Tuning a minibinder against a BadM/Rrf2 family regulator

Our target is a BadM/Rrf2 family transcriptional regulator from Campylobacterota, or possibly one domain of it.

The target sequence: MLLTRASEYALLSLDKIRKSEQPIGSEQLARELCIPKSFLAKILHNLAKQEILESHRGAQGGFTIKAGMDQISVYDVILAAEGKSPAVFDCTQYAENCPNGSIGGCAISPFLATFQGKIDDFLNELTLDQLFVD

The starting binder: GEIEELYELAEEAIEAIRNGNPDAAEKLLEELLDLMEELFLKALSSSSKKDKRRARRFFFMFLKMLSRVLDDFDFFRRRSS

Every structure and every verdict on binding here comes from computation, not from experiment.

We begin with F59Y. If the binder takes on this substitution, its engagement with the target will likely be impaired. Phe59, on the binder's third helix, sits among the target's Val74, Phe122, Leu126 and Leu131. Tyrosine adds only a hydroxyl, yet the complex can no longer be modelled with confidence. Presumably this greasy pocket has no room or partner for a polar group. The starting design remains the incumbent.

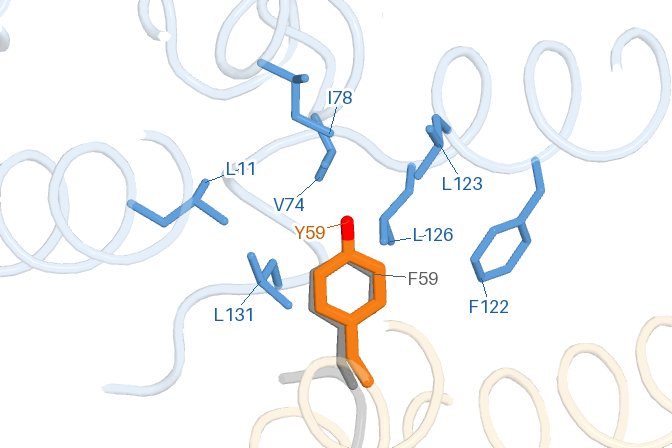
F59Y beside the target's Val74, Phe122, Leu126 and Leu131, with the old side chain gray, the new one orange and target residues blue. These views use one predicted model apiece and draw its polar contacts as dashes; the text follows the consensus of the predictions, so the two can differ.

Once E30Q+R56Y is introduced, the predicted interaction weakens. Glu30, on the second helix, lies against the target's Phe111. Arg56, on the third, forms a salt bridge with the target's Asp15 and leans on Leu131 and Phe132, although the like charges of Arg18 and Lys19 are close by. Giving up that bridge may hurt, but with paired substitutions and no trustworthy pose, we cannot assign blame. Neither is kept.

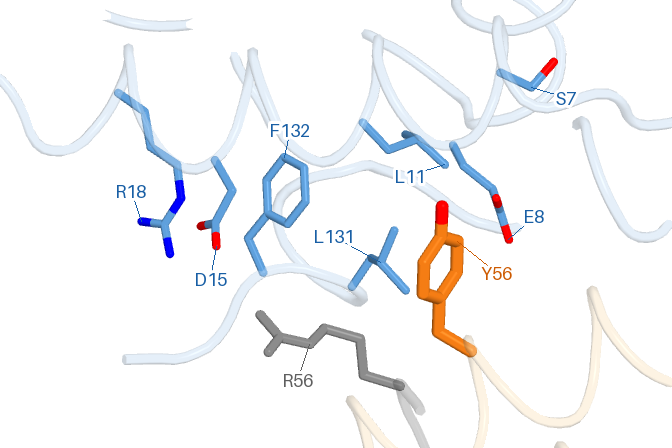
R56Y with the target's Leu11, Asp15, Arg18, Leu131 and Phe132.

For the L63M variant, the predicted strength of binding grows. Leu63, midway along the third helix, touches the target's Leu3. Methionine holds that contact and also reaches Leu2 and Leu123. Its longer, unbranched chain seems suited to spanning the gap between the target's N-terminus and the helix bearing Leu123. This becomes the incumbent.

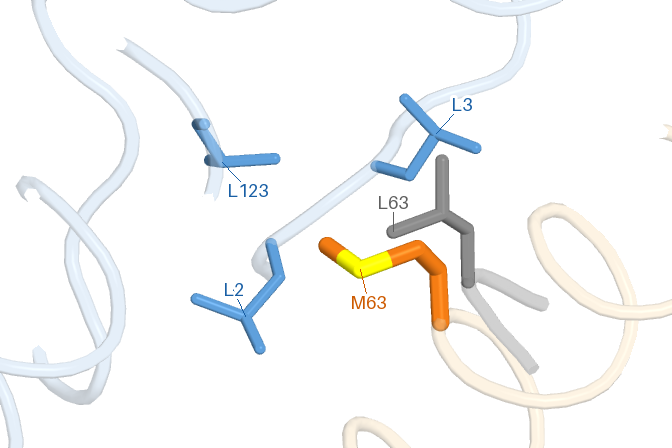
L63M with the target's Leu2, Leu3 and Leu123.

If the binder now takes on F40M, its engagement will likely be enhanced. Position 40, on the second helix, rests against the target's Phe122 and Leu126 both before and after, so the contacts alone do not explain the gain. A flexible chain may settle there more comfortably than a rigid ring. We carry Met40 forward with Met63.

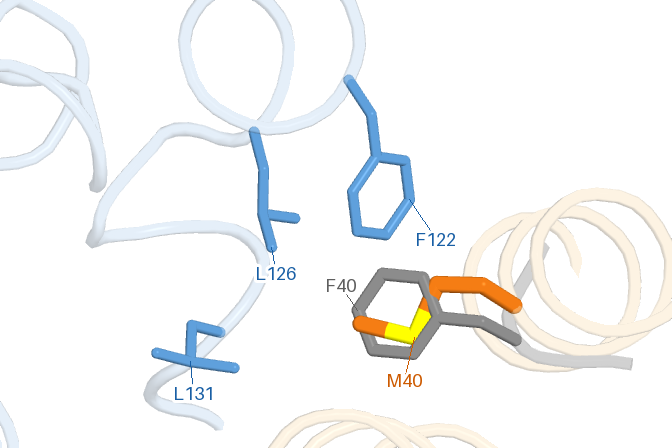
F40M with the target's Phe122, Leu126 and Leu131.

Once S67I+R78V is introduced, the modelled interaction weakens sharply. On the third helix, Ser67 only grazes the target's first residues, whereas isoleucine presses against Leu2 and Leu3. Valine at 78 gives up arginine's contact with the target's Pro99. Meanwhile the binder's Leu70 leaves Leu2, and its Arg77 trades Phe89 for Leu112. Either substitution could be unsettling this end of the helix, and we drop both.

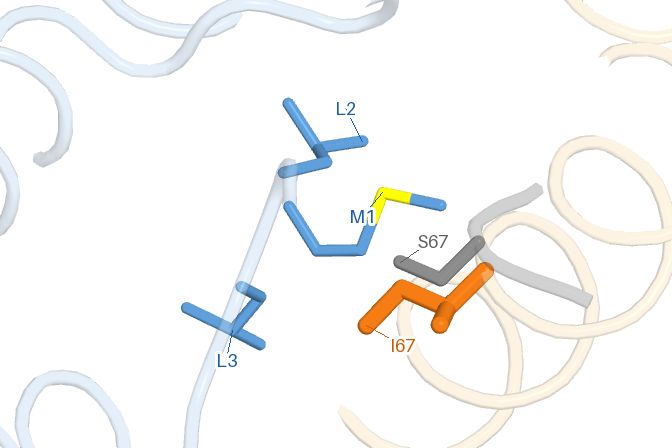
S67I with the target's Met1, Leu2 and Leu3.

For the L41K variant, the predicted strength of binding stays about the same. Neither leucine nor lysine at this second-helix position makes lasting contact with the target, which probably explains why a charge is tolerated. A few contacts fade elsewhere, including that of the binder's Met40 with the target's Leu126, at no clear cost. The incumbent stands.

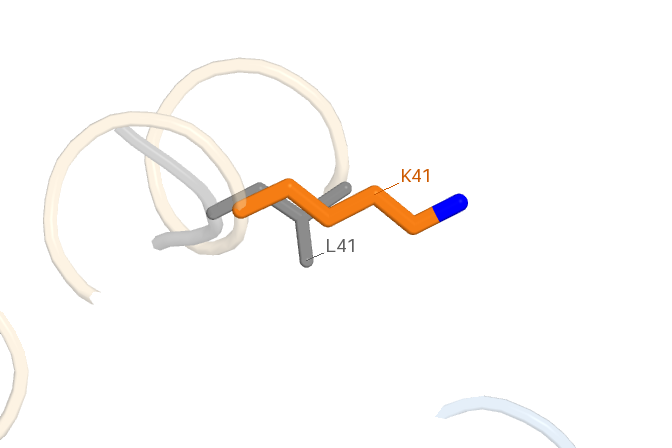
L41K, with no target residue near enough to be drawn.

If the binder takes on E26D+L44D, its engagement will likely be severely impaired. These positions lie toward opposite ends of the second helix, with Glu26 against the target's Phe111 and Leu44 against its Gln130. The variant yields no reliable pose. Aspartate is short, charged and poor at forming helices, so either substitution might cost both packing and helix stability. We keep neither.

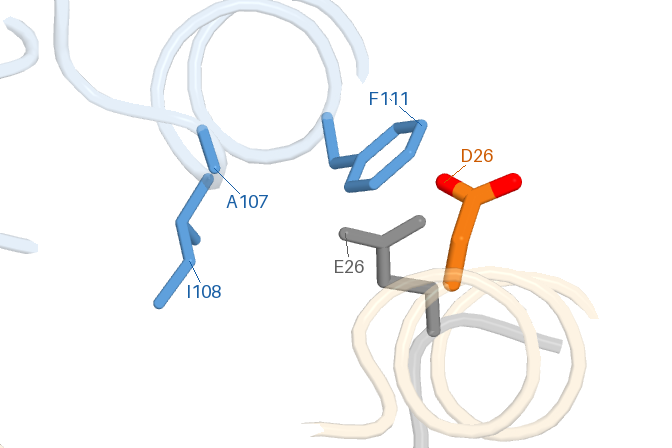
E26D with the target's Ala107, Ile108 and Phe111.

Once R56I+L70V is introduced, the predicted interaction weakens greatly. The binder adopts a different pose. Ile56 cannot make arginine's salt bridge with the target's Asp15 and sits among Val74, Leu126 and Leu131. Farther along the third helix, Leu70 had nestled among the target's Leu2, Val88, Phe89 and Phe115, whereas valine meets Phe89 and Pro99. Altering both sites may remove what holds the helix in register. The incumbent is unchanged.

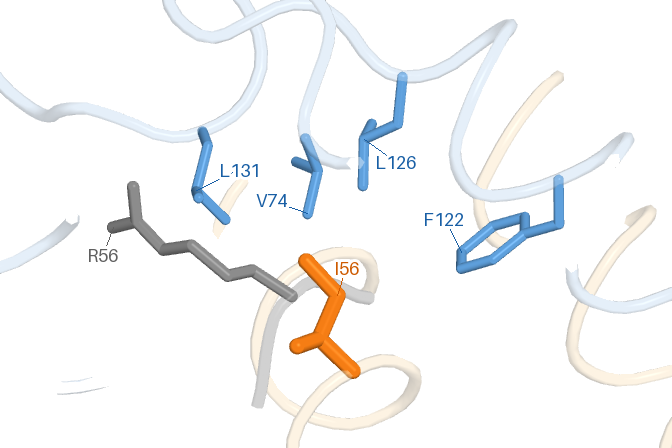
R56I, with the old binder laid onto the new pose, beside the target's Val74, Phe122, Leu126 and Leu131.

For the F59L variant, the computed strength of binding shrinks. Leucine still touches the target's Val74 and Leu126 but lets go of Phe122, Leu123 and Leu131. A new salt bridge from the binder's Glu30 to the target's Lys118 does not make up for it. Recall that tyrosine also fared worse here: the pocket appears to want a full ring with no polar tip. Phe59 stays.

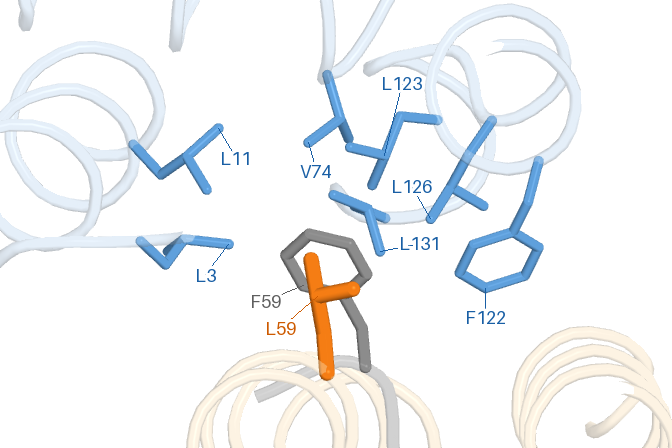
F59L with the target's Val74, Phe122, Leu123, Leu126 and Leu131.

If the binder takes on I14M+S67D, its engagement will likely be enhanced. Position 14, on the first helix, has no stable target contact either way. Asp67, however, lies against the target's Met1 and Leu2 and hydrogen-bonds to the backbone of Leu2 and Leu3, which serine merely brushed. A carboxylate is a natural partner for exposed backbone NH groups, so Asp67 is the plausible source, though no trial isolates it. Both substitutions enter the incumbent.

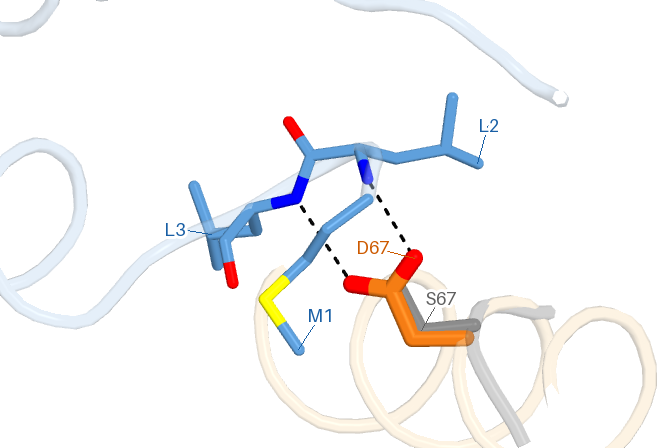
S67D with the target's Met1, Leu2 and Leu3.

Once E30R is introduced, the modelled interaction weakens. Glutamate rests on the target's Phe111, while arginine leaves that ring and only skims Thr114. It also places a positive charge in the neighborhood of the target's Lys118, which may add to the cost. The binder's Phe73 picks up Phe111, but we stay with Glu30.

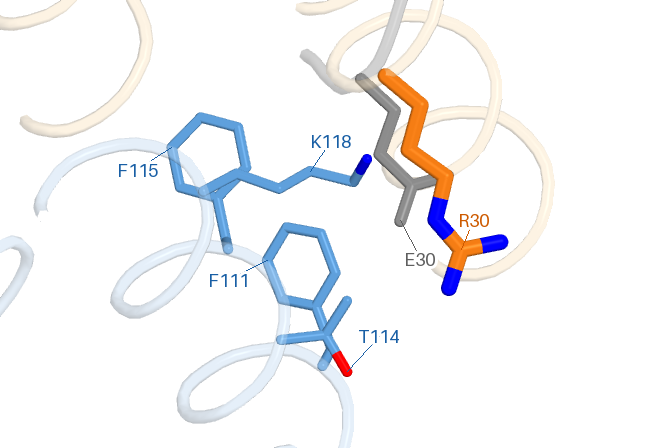
E30R with the target's Phe111, Thr114, Phe115 and Lys118.

For the L70A variant, the predicted strength of binding shrinks dramatically. Alanine still meets the target's Val88 and Phe89 but cannot reach Leu2 or Phe115. With a single substitution, the inference is more direct: leucine's bulk seems to tie these separate stretches of the target together, and a methyl group leaves a hollow. Leu70 is retained.

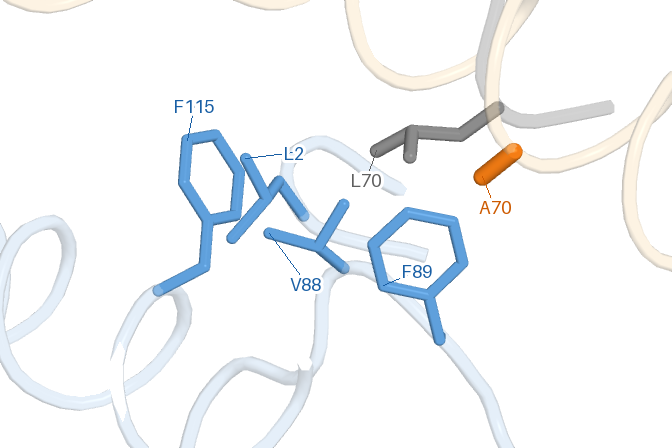
L70A with the target's Leu2, Val88, Phe89 and Phe115.

If the binder takes on D34P+E37D, its engagement will likely be badly impaired. Asp34 lightly touches the target's Lys118, and proline loses even that. Shortening Glu37 to aspartate nearly pulls it off the target's Phe122, and the whole pose shifts. Proline lacks the backbone NH that a helix needs, so it may distort the second helix, although the two effects cannot be separated. Both are discarded.

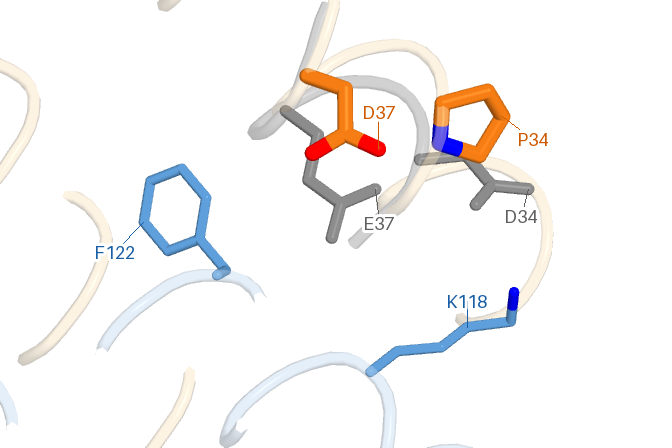
D34P+E37D with the target's Lys118 and Phe122.

Once R78M is introduced, the predicted interaction persists essentially unaltered. Near the binder's C-terminus, methionine exchanges arginine's contact with the target's Pro99 for one with Tyr94, and the binder's Ser81 loses a hydrogen bond to Asn100. This edge of the interface seems forgiving, at least of a long side chain. The incumbent keeps Arg78.

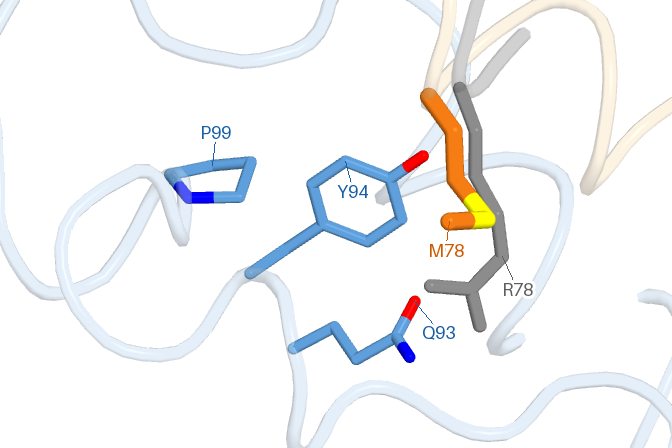
R78M with the target's Gln93, Tyr94 and Pro99.

For the E37K+L70V variant, the computed strength of binding shrinks steeply. Lysine lies on the target's Phe122 as glutamate did, but valine, like alanine before it, misses Leu2 and Phe115. The binder's Lys64 also loses its salt bridge with the target's Glu8. The resemblance to L70A casts suspicion on the smaller residue at 70, without clearing the lysine. Neither goes forward.

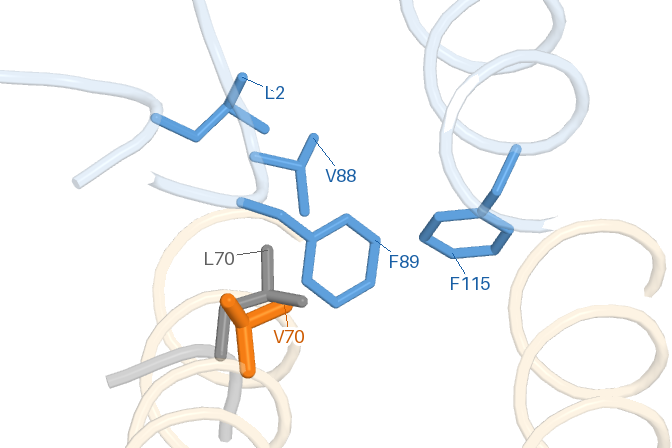
L70V with the target's Leu2, Val88, Phe89 and Phe115.

If the binder takes on E37K+D67R, its engagement will likely be impaired. Lys37 again stays on the target's Phe122. Arg67 touches only Met1, and the hydrogen bonds to the backbone of Leu2 and Leu3 vanish, as we might expect when a donor replaces an acceptor. The bridge from the binder's Lys64 to the target's Glu8 goes too. This fits a useful role for Asp67, though Lys37 may share the blame. The incumbent holds.

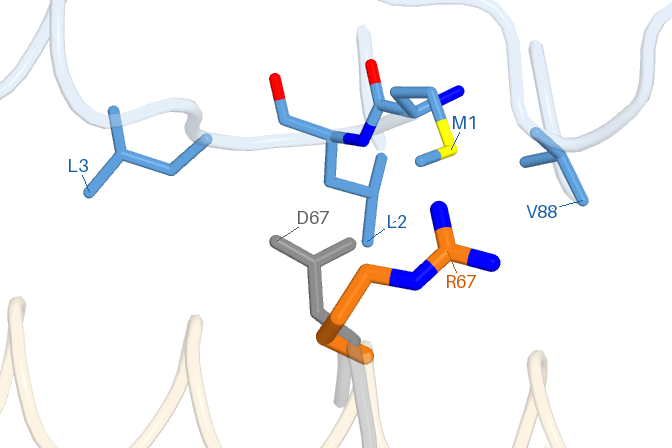
D67R with the target's Met1, Leu2, Leu3 and Val88.

Once M40A is introduced, the modelled interaction weakens drastically. Alanine keeps a contact with the target's Phe122 but falls short of Leu126. So the earlier gain from replacing phenylalanine was probably not just a matter of being smaller. The site appears to need nonpolar reach, ideally with some flexibility, and Met40 remains.

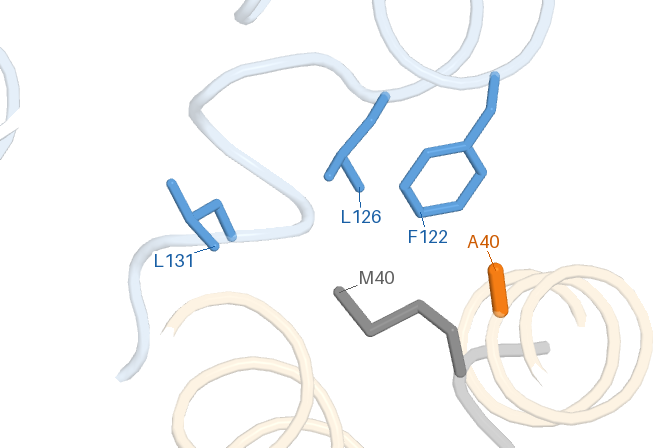
M40A with the target's Phe122, Leu126 and Leu131.

For the E37I+L41K variant, the predicted strength of binding grows. Isoleucine gives the target's Phe122 a wholly nonpolar neighbor, while Lys41 again makes no lasting contact. The binder's Asp34 now forms a salt bridge with the target's Lys118, and its Met63 moves from Phe122 to Leu2 and Leu123. Because L41K alone made little difference in an earlier incumbent, Ile37 is the likelier contributor. We keep both.

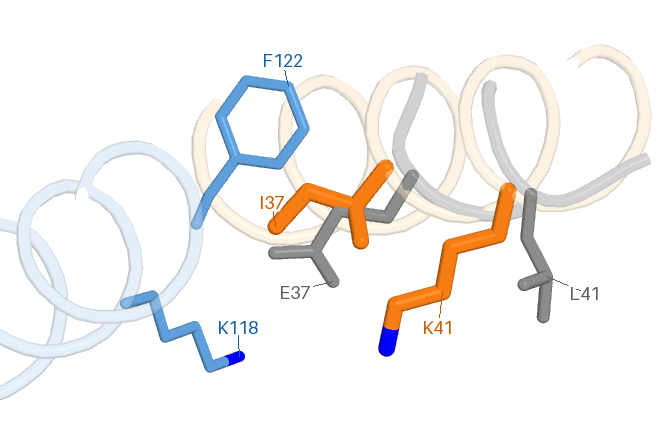
E37I+L41K with the target's Lys118 and Phe122.

That gives us the best design of the run, which carries I14M+E37I+F40M+L41K+L63M+S67D. It has a confidently modelled interface and is predicted to bind far better than the starting binder.

Its sequence: GEIEELYELAEEAMEAIRNGNPDAAEKLLEELLDLMIELMKKALSSSSKKDKRRARRFFFMFMKMLDRVLDDFDFFRRRSS

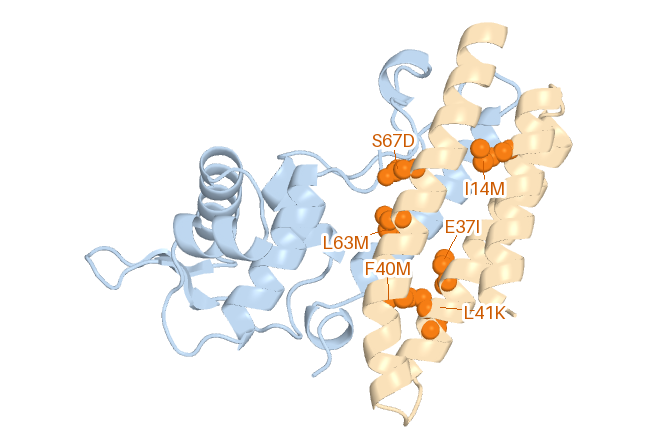
The final complex, with the target pale blue, the binder pale orange and side chains that differ from the start as orange spheres.

So what does this target want? The predictions favor a well-filled nonpolar core built from the binder's second and third helices. On the third, they favor phenylalanine at 59 for the pocket around the target's Val74 and Leu126, methionine at 63 beside Leu2, Leu3 and Leu123, and leucine at 70 spanning Leu2, Val88, Phe89 and Phe115. On the second, they favor methionine at 40 and probably isoleucine at 37, both against the target's Phe122. The binder's Leu29 and Leu33 also line this face, but go untested.

Around that core, the favored design has Asp67 meeting the target's N-terminal backbone and Glu30 resting on its Phe111. The binder's Asp34, Arg56 and Lys64 pair with the target's Lys118, Asp15 and Glu8, although no trial isolates those bridges. Binder positions 41 and 78 appear to allow some freedom.

The predictions disfavor alanine at 40 or 70, tyrosine or leucine at 59, and arginine at 30. On the weaker evidence of paired substitutions, they also argue against valine at 70, isoleucine or arginine at 67, giving up Arg56, and adding proline or aspartate along the contact face of the second helix.